Reworking a nanobody against a bacterial galectin

The starting design was a nanobody that lay with its CDR3 along a strand of the target, a bacterial galectin.

Target sequence: MATFKLNHMIFCDHVCETSGKVNMLGIFTTIWARQFPCQHPQFFIAISLSGQPNEHTFRLQFRDTSGNFILPPTPELKFRCPEFGEANVNVRIDGLRIQKPGFVAVEVFVDGEKLGEKDLIANQTS

Starting nanobody: QVQLQESGGGLVQAGGSLRLSCAASGSKFIMDAMGWYRQAPGKQRELVAHSILGKPPKYADSVKGRFTISRDNAKNTVYLQMNSLKPEDTAVYYCNAARKEGPYMLDIYWGQGTQVTVSS

Co-folded model of the target and the binder:
Amino acid sequence: MATFKLNHMIFCDHVCETSGKVNMLGIFTTIWARQFPCQHPQFFIAISLSGQPNEHTFRLQFRDTSGNFILPPTPELKFRCPEFGEANVNVRIDGLRIQKPGFVAVEVFVDGEKLGEKDLIANQTS
Amino acid sequence: QVQLQESGGGLVQAGGSLRLSCAASGSKFIMDAMGWYRQAPGKQRELVAHSILGKPPKYADSVKGRFTISRDNAKNTVYLQMNSLKPEDTAVYYCNAARKEGPYMLDIYWGQGTQVTVSS
């Protein structure tokens, strides 16, 4: 039974396309801040998906450890999954505010169903 | 450079009203979603209300019937009318916005917040 696959979700400082290829610059897993609350500058979430061909919808949700939304629900983005290969979707985040050390669960939805998630981790520097 | 500018916060007595505004300056494009979050001291941030283009607004249970979200798309501005205010509504209120930029890019913006204090 065919389902969508979340091939990767990568946090990075920049995403750009060169000659049809995606460049992911400054890949990170953890935000480090001296004090909380903090506001992280612009970063990107690079996402790769594969599944049934043709047009589908994509959106994200951002939840804290208590299950509360940290950001409003994102608009749905239509994307086309190729007959062969992967579909890439990039999300630019500017000015994310993080209240305390911990994590933000970044959840991926395709056609209204949750496909997977990854934690964006925030630690305090000493 | 898109910036969110909140205004309209302040001190008000219980039972009173305030209207918050948030303008998305620096963008010629209508935001696909705009909304309000709040955070009280010692509490986690919670969604208050949000507006997505083409859909009815949604509210947290704690504010239904008292708060109304509205938008002026020509000004890229979202409003939160807060009536029958209670001391537990005291918080910093944050504006948030999202815009679909091209077929594969979603932009998310976060405001700096405006203080609302409700005295008994």

With each chain numbered sequentially, binder Y104, L106 and I108 made backbone hydrogen bonds with target N90, R92 and D94. Binder E101 and D107 formed salt bridges with target R92, while framework residues Y37 and W110 rested on the target loop around L71. All structures and binding outcomes here were computed predictions, untested by experiment. Every replacement was made in the binder, on the running best.

The first mutant carried Y109→G, at a CDR3 tyrosine that only grazed target D94. Under this replacement, predicted affinity went down, and the starting design stayed. No reliable pose emerged, perhaps because glycine made the paired strand too flexible.

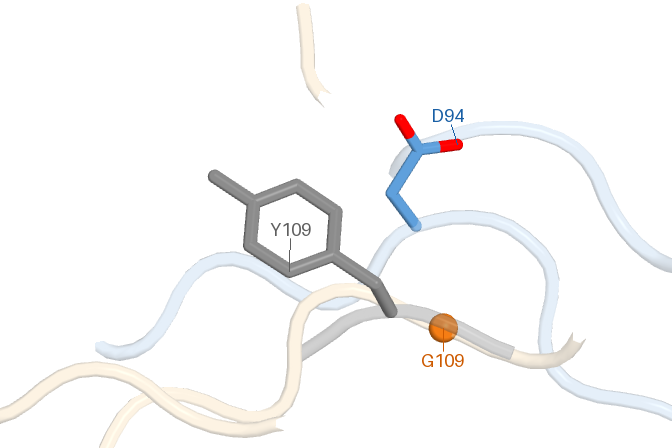
Y109→G overlaid on the earlier pose by target D94, with the old side chain gray, the new orange and target residues blue. In every panel, a dashed line is a polar contact in that particular model; a bond that most other predictions lack is treated as absent in the text.

Next came K100→I and M105→Q in CDR3. The lysine had touched target L77, and the methionine target F44, N90, V91 and R92. Against the running best, this mutant was predicted to bind far tighter, and both replacements were kept. I100 lay against target P75 and L77, Q105 made only glancing contacts, and binder Y104 and W110 gained hydrogen bonds to the target backbone. Isoleucine probably suited that nonpolar patch better than lysine, though neither replacement was tested alone.

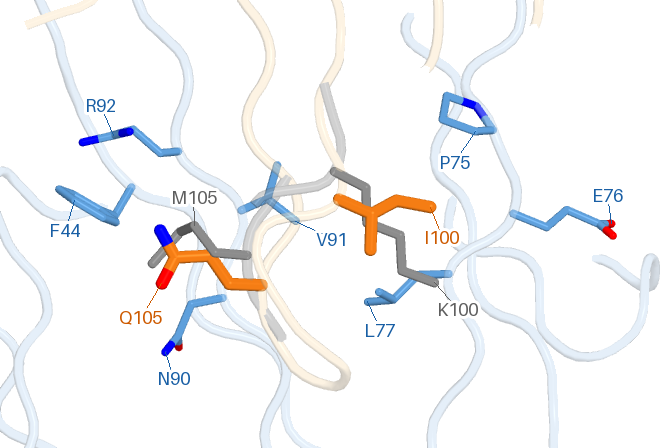
M105→Q and K100→I with target F44, P75, L77 and N90 to R92.

G102→S and Q105→M changed two CDR3 residues that brushed target L77, the glutamine also skimming target N90 and R92. Modelled binding worsened. M105 settled on target F44 and N90, but binder Y104 lost its hold on target F79 and R80. Either replacement may have shifted the loop.

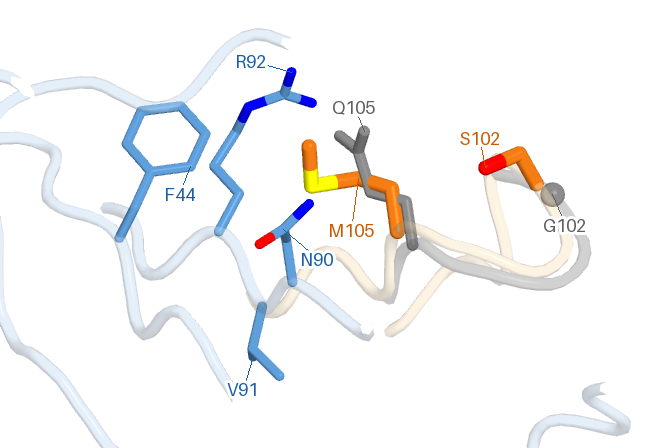
Q105→M and G102→S with target F44 and N90 to R92.

A98→N and I108→R followed, also in CDR3. The alanine had rested on target P75, and the isoleucine among target F62, L71, V91 and I93. The predicted effect was strongly detrimental. The complex could not be placed reliably; burying a charge among nonpolar residues was a likely cost, though the asparagine may have contributed.

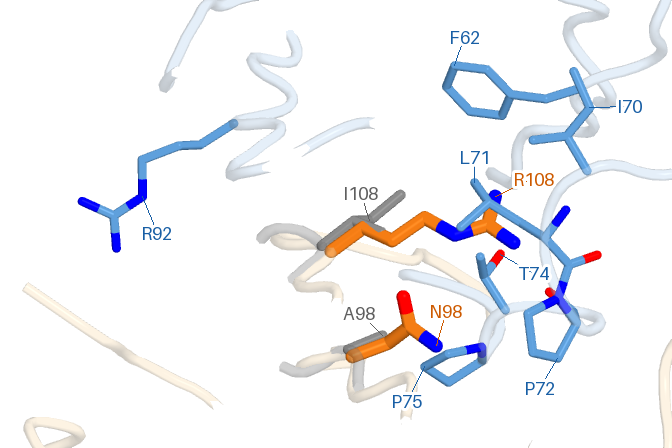
I108→R and A98→N overlaid on the earlier pose, with target F62, L71 and P75.

Y109→L replaced a tyrosine that now hydrogen-bonded to target R92 and leaned on target D94. Predicted affinity fell. Leucine kept only the D94 contact, suggesting that reaching the arginine mattered.

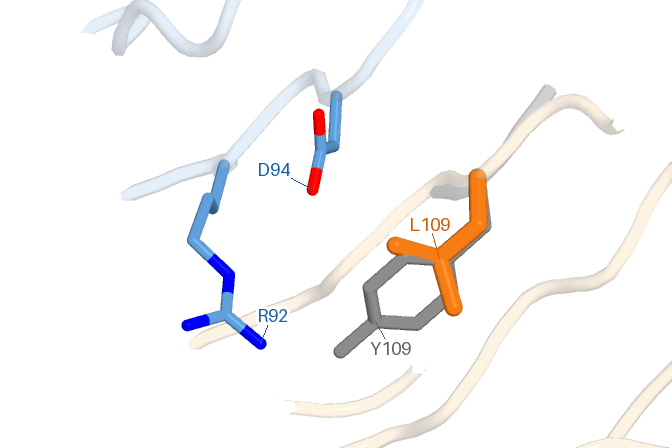
Y109→L with target R92 and D94.

K58→E reversed a CDR2 charge that had no lasting contact with the target. Mutant and running best were predicted to bind about equally, and K58 stayed. The glutamate also lay clear of the target, which probably explained the tolerance.

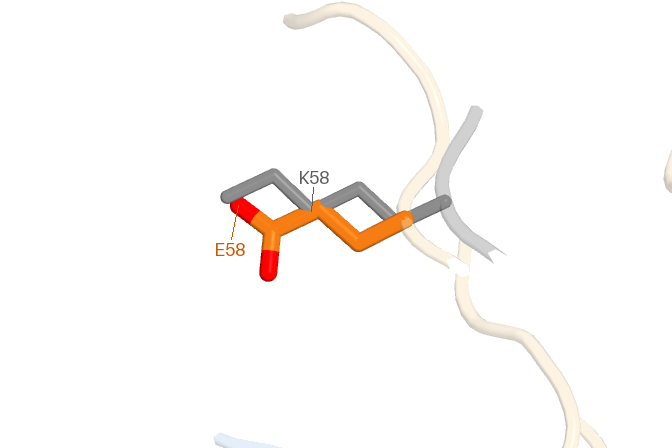
K58→E, with no target residue close enough to draw.

Y104→F was paired with Y109→R. Y104 had touched target F79 and N88 and hydrogen-bonded to the backbone of target R80, while Y109 met target R92 and D94. Computed binding worsened sharply, leaving no dependable pose. Phenylalanine lacked the hydroxyl for that bond, and arginine may have repelled target R92, but the two effects could not be separated.

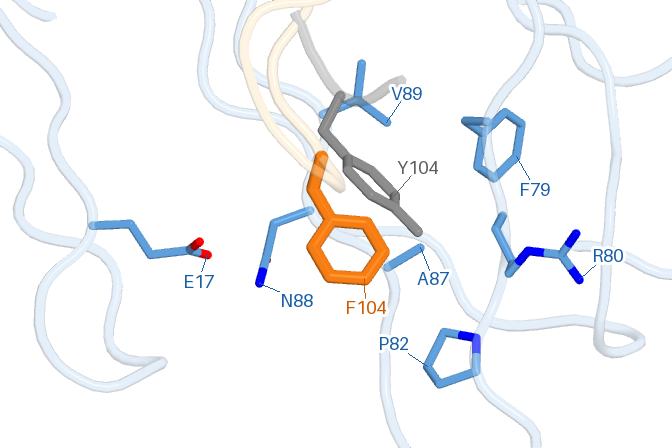
Y104→F with target F79, R80, N88 and V89.

D107→Y and I108→V altered the CDR3 aspartate that bridged to target R92 and the isoleucine nestled among target F62, L71, V91 and I93. The effect on predicted binding was detrimental. Y107 touched the arginine without a salt bridge, and V108 kept its backbone bonds but reached only I93 of those four. Either loss could have been responsible.

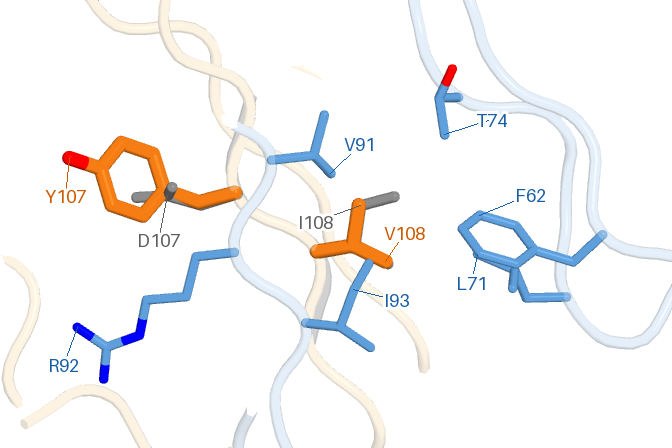
I108→V and D107→Y with target F62, L71 and V91 to I93.

D32→L and A33→I, in CDR1, came with Y109→F. Both CDR1 residues had touched target P75, and the tyrosine target R92 and D94. Predicted affinity went up, and all three were carried forward. I33 lay on target P75 and F109 on target R92 and D94, while L32 had no stable contact. Added nonpolar surface may have helped, but this mutant alone could not show where.

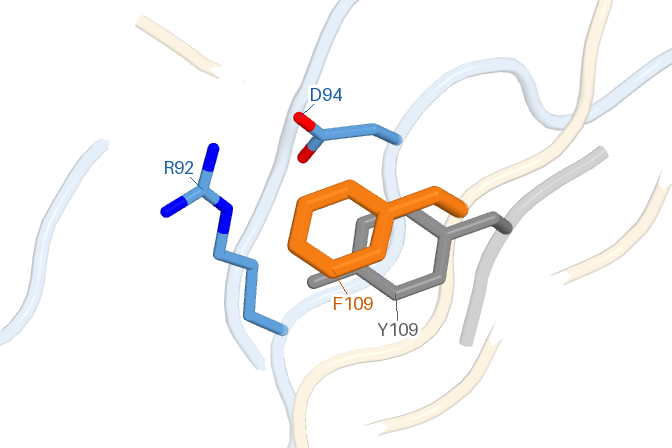
Y109→F with target R92 and D94.

L106→Y changed a CDR3 leucine that rested on target P75 while its backbone paired with target N90 and R92. The mutant was predicted to bind far more weakly than the running best. No trustworthy pose was found; the larger ring probably did not fit without disturbing the pairing.

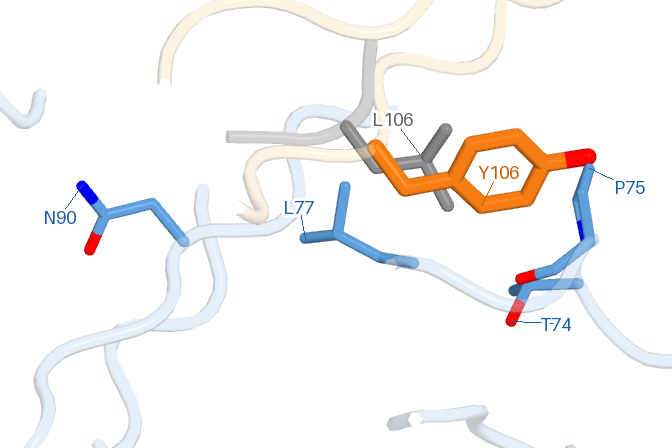
L106→Y overlaid on the earlier pose, with target T74, P75, L77 and N90.

L32→D restored the original residue where leucine had no regular target partner. Modelled binding worsened greatly. Aspartate had no partner either, and the scattered contact changes elsewhere did not explain the result. Leucine evidently mattered, possibly by shaping the binder's own loops.

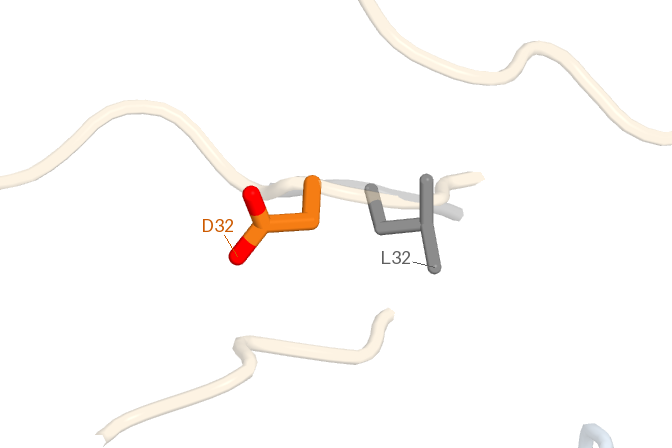
L32→D, with no target residue close enough to draw.

F109→L exchanged the ring lying on target R92 and D94 for a branched side chain. The predicted effect was unfavorable. Leucine again reached only D94, supporting the idea that a flat aromatic face suited the target arginine.

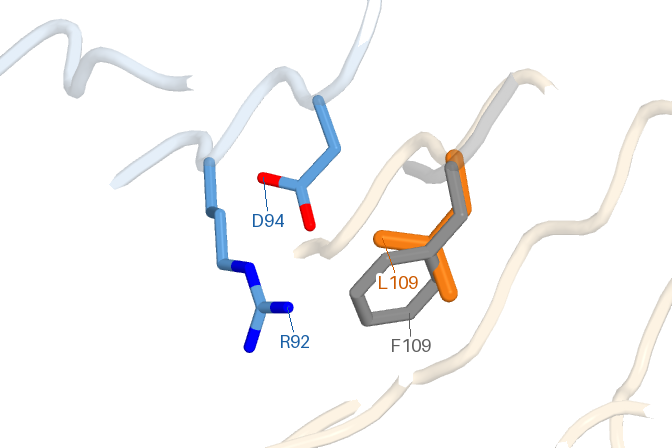
F109→L with target R92 and D94.

I33→A shortened the CDR1 side chain on target P75. Computed affinity went down. Alanine still touched the proline, but presumably covered less of it.

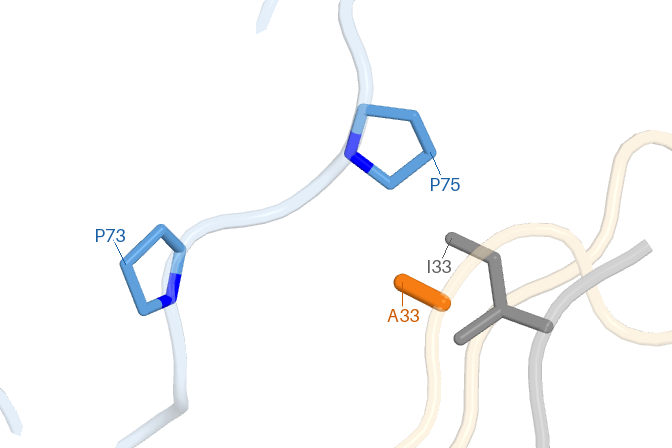
I33→A with target P73 and P75.

F29→S replaced a CDR1 phenylalanine that made no consistent target contact. This mutant was predicted to bind tighter than the running best and took its place. Serine also stayed off the target, while binder Y104 gained packing against target R80 and V89. The benefit was probably indirect, by a route the contacts did not reveal.

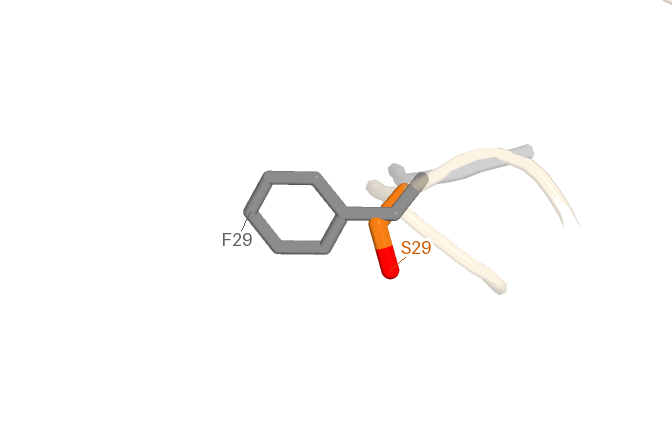
F29→S, with no target residue close enough to draw.

L106→N, D107→N and I108→K changed the middle of the paired strand, whose side chains then touched target P75, R92 and T74 respectively. Predicted binding worsened severely, and the pose became uncertain. Polar groups at 106 and 108 likely suited the largely nonpolar surface poorly, although no single replacement could be blamed.

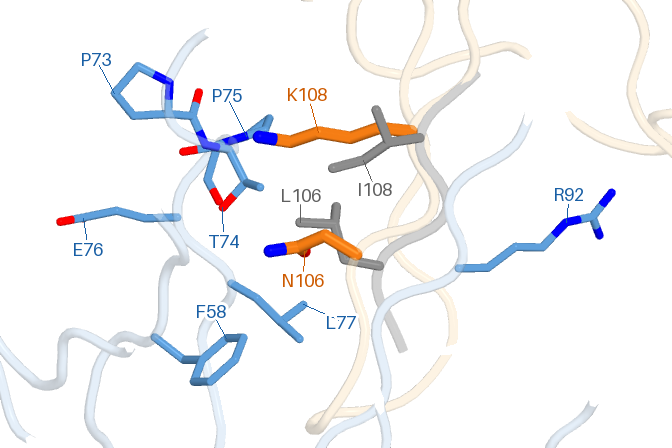
L106→N and I108→K overlaid on the earlier pose, with target T74, P75, L77 and R92.

I33→V, I108→F and F109→D came together. I33 had touched target P75, I108 target T74, and F109 target R92 and D94. The modelled effect was highly detrimental, with no reliable placement. Crowding at 108 and a negative charge beside target D94 were both plausible causes.

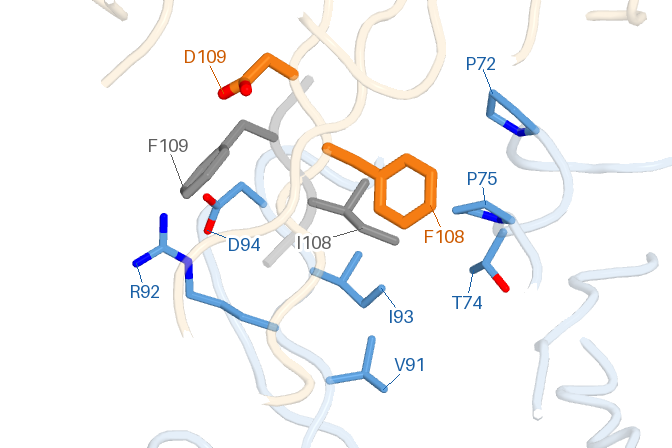
I108→F and F109→D overlaid on the earlier pose, with target T74, R92 and D94.

I100→D replaced the CDR3 isoleucine resting on target L77. Predicted affinity dropped steeply. No convincing pose remained, probably because a carboxylate was costly to strip of water against a leucine.

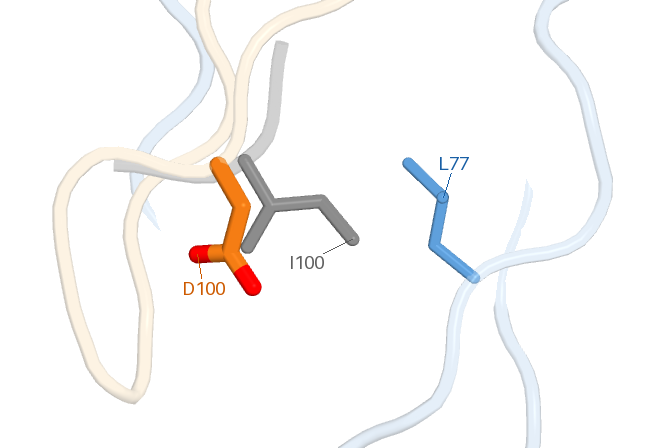
I100→D overlaid on the earlier pose, with target L77.

The best design overall was the one reached with F29→S, which also carried D32→L, A33→I, K100→I, M105→Q and Y109→F. It was predicted to bind far better than the start, with a confidently modelled interface.

Final nanobody: QVQLQESGGGLVQAGGSLRLSCAASGSKSIMLIMGWYRQAPGKQRELVAHSILGKPPKYADSVKGRFTISRDNAKNTVYLQMNSLKPEDTAVYYCNAARIEGPYQLDIFWGQGTQVTVSS

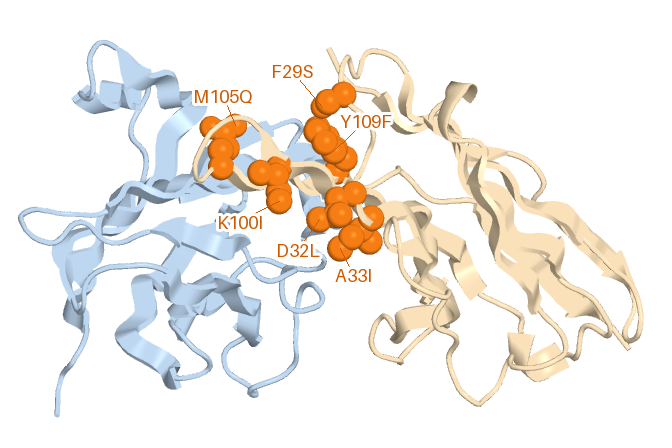
The final complex, with the target pale blue, the binder pale orange and side chains that differ from the start as orange spheres.

The predictions favored a binder whose backbone at 104, 106, 108 and 110 paired with target N90, R92 and D94. Along that strand they favored tyrosine at 104, reaching target F79 and R80, leucine at 106 and an aromatic ring at 109 against target R92. The preferences for binder Y104, Q105, D107 and I108 rested only on combined replacements, and W110 was never varied. Isoleucines at binder 33 and 100 suited target P75 and L77, while binder L32 and S29 were favored without steady contact.

The predictions argued against aspartate at binder 32 or 100, alanine at 33, tyrosine at 106 and loss of the ring at 109. Every mutant that made 108 charged, larger or smaller also fared worse, always alongside other replacements.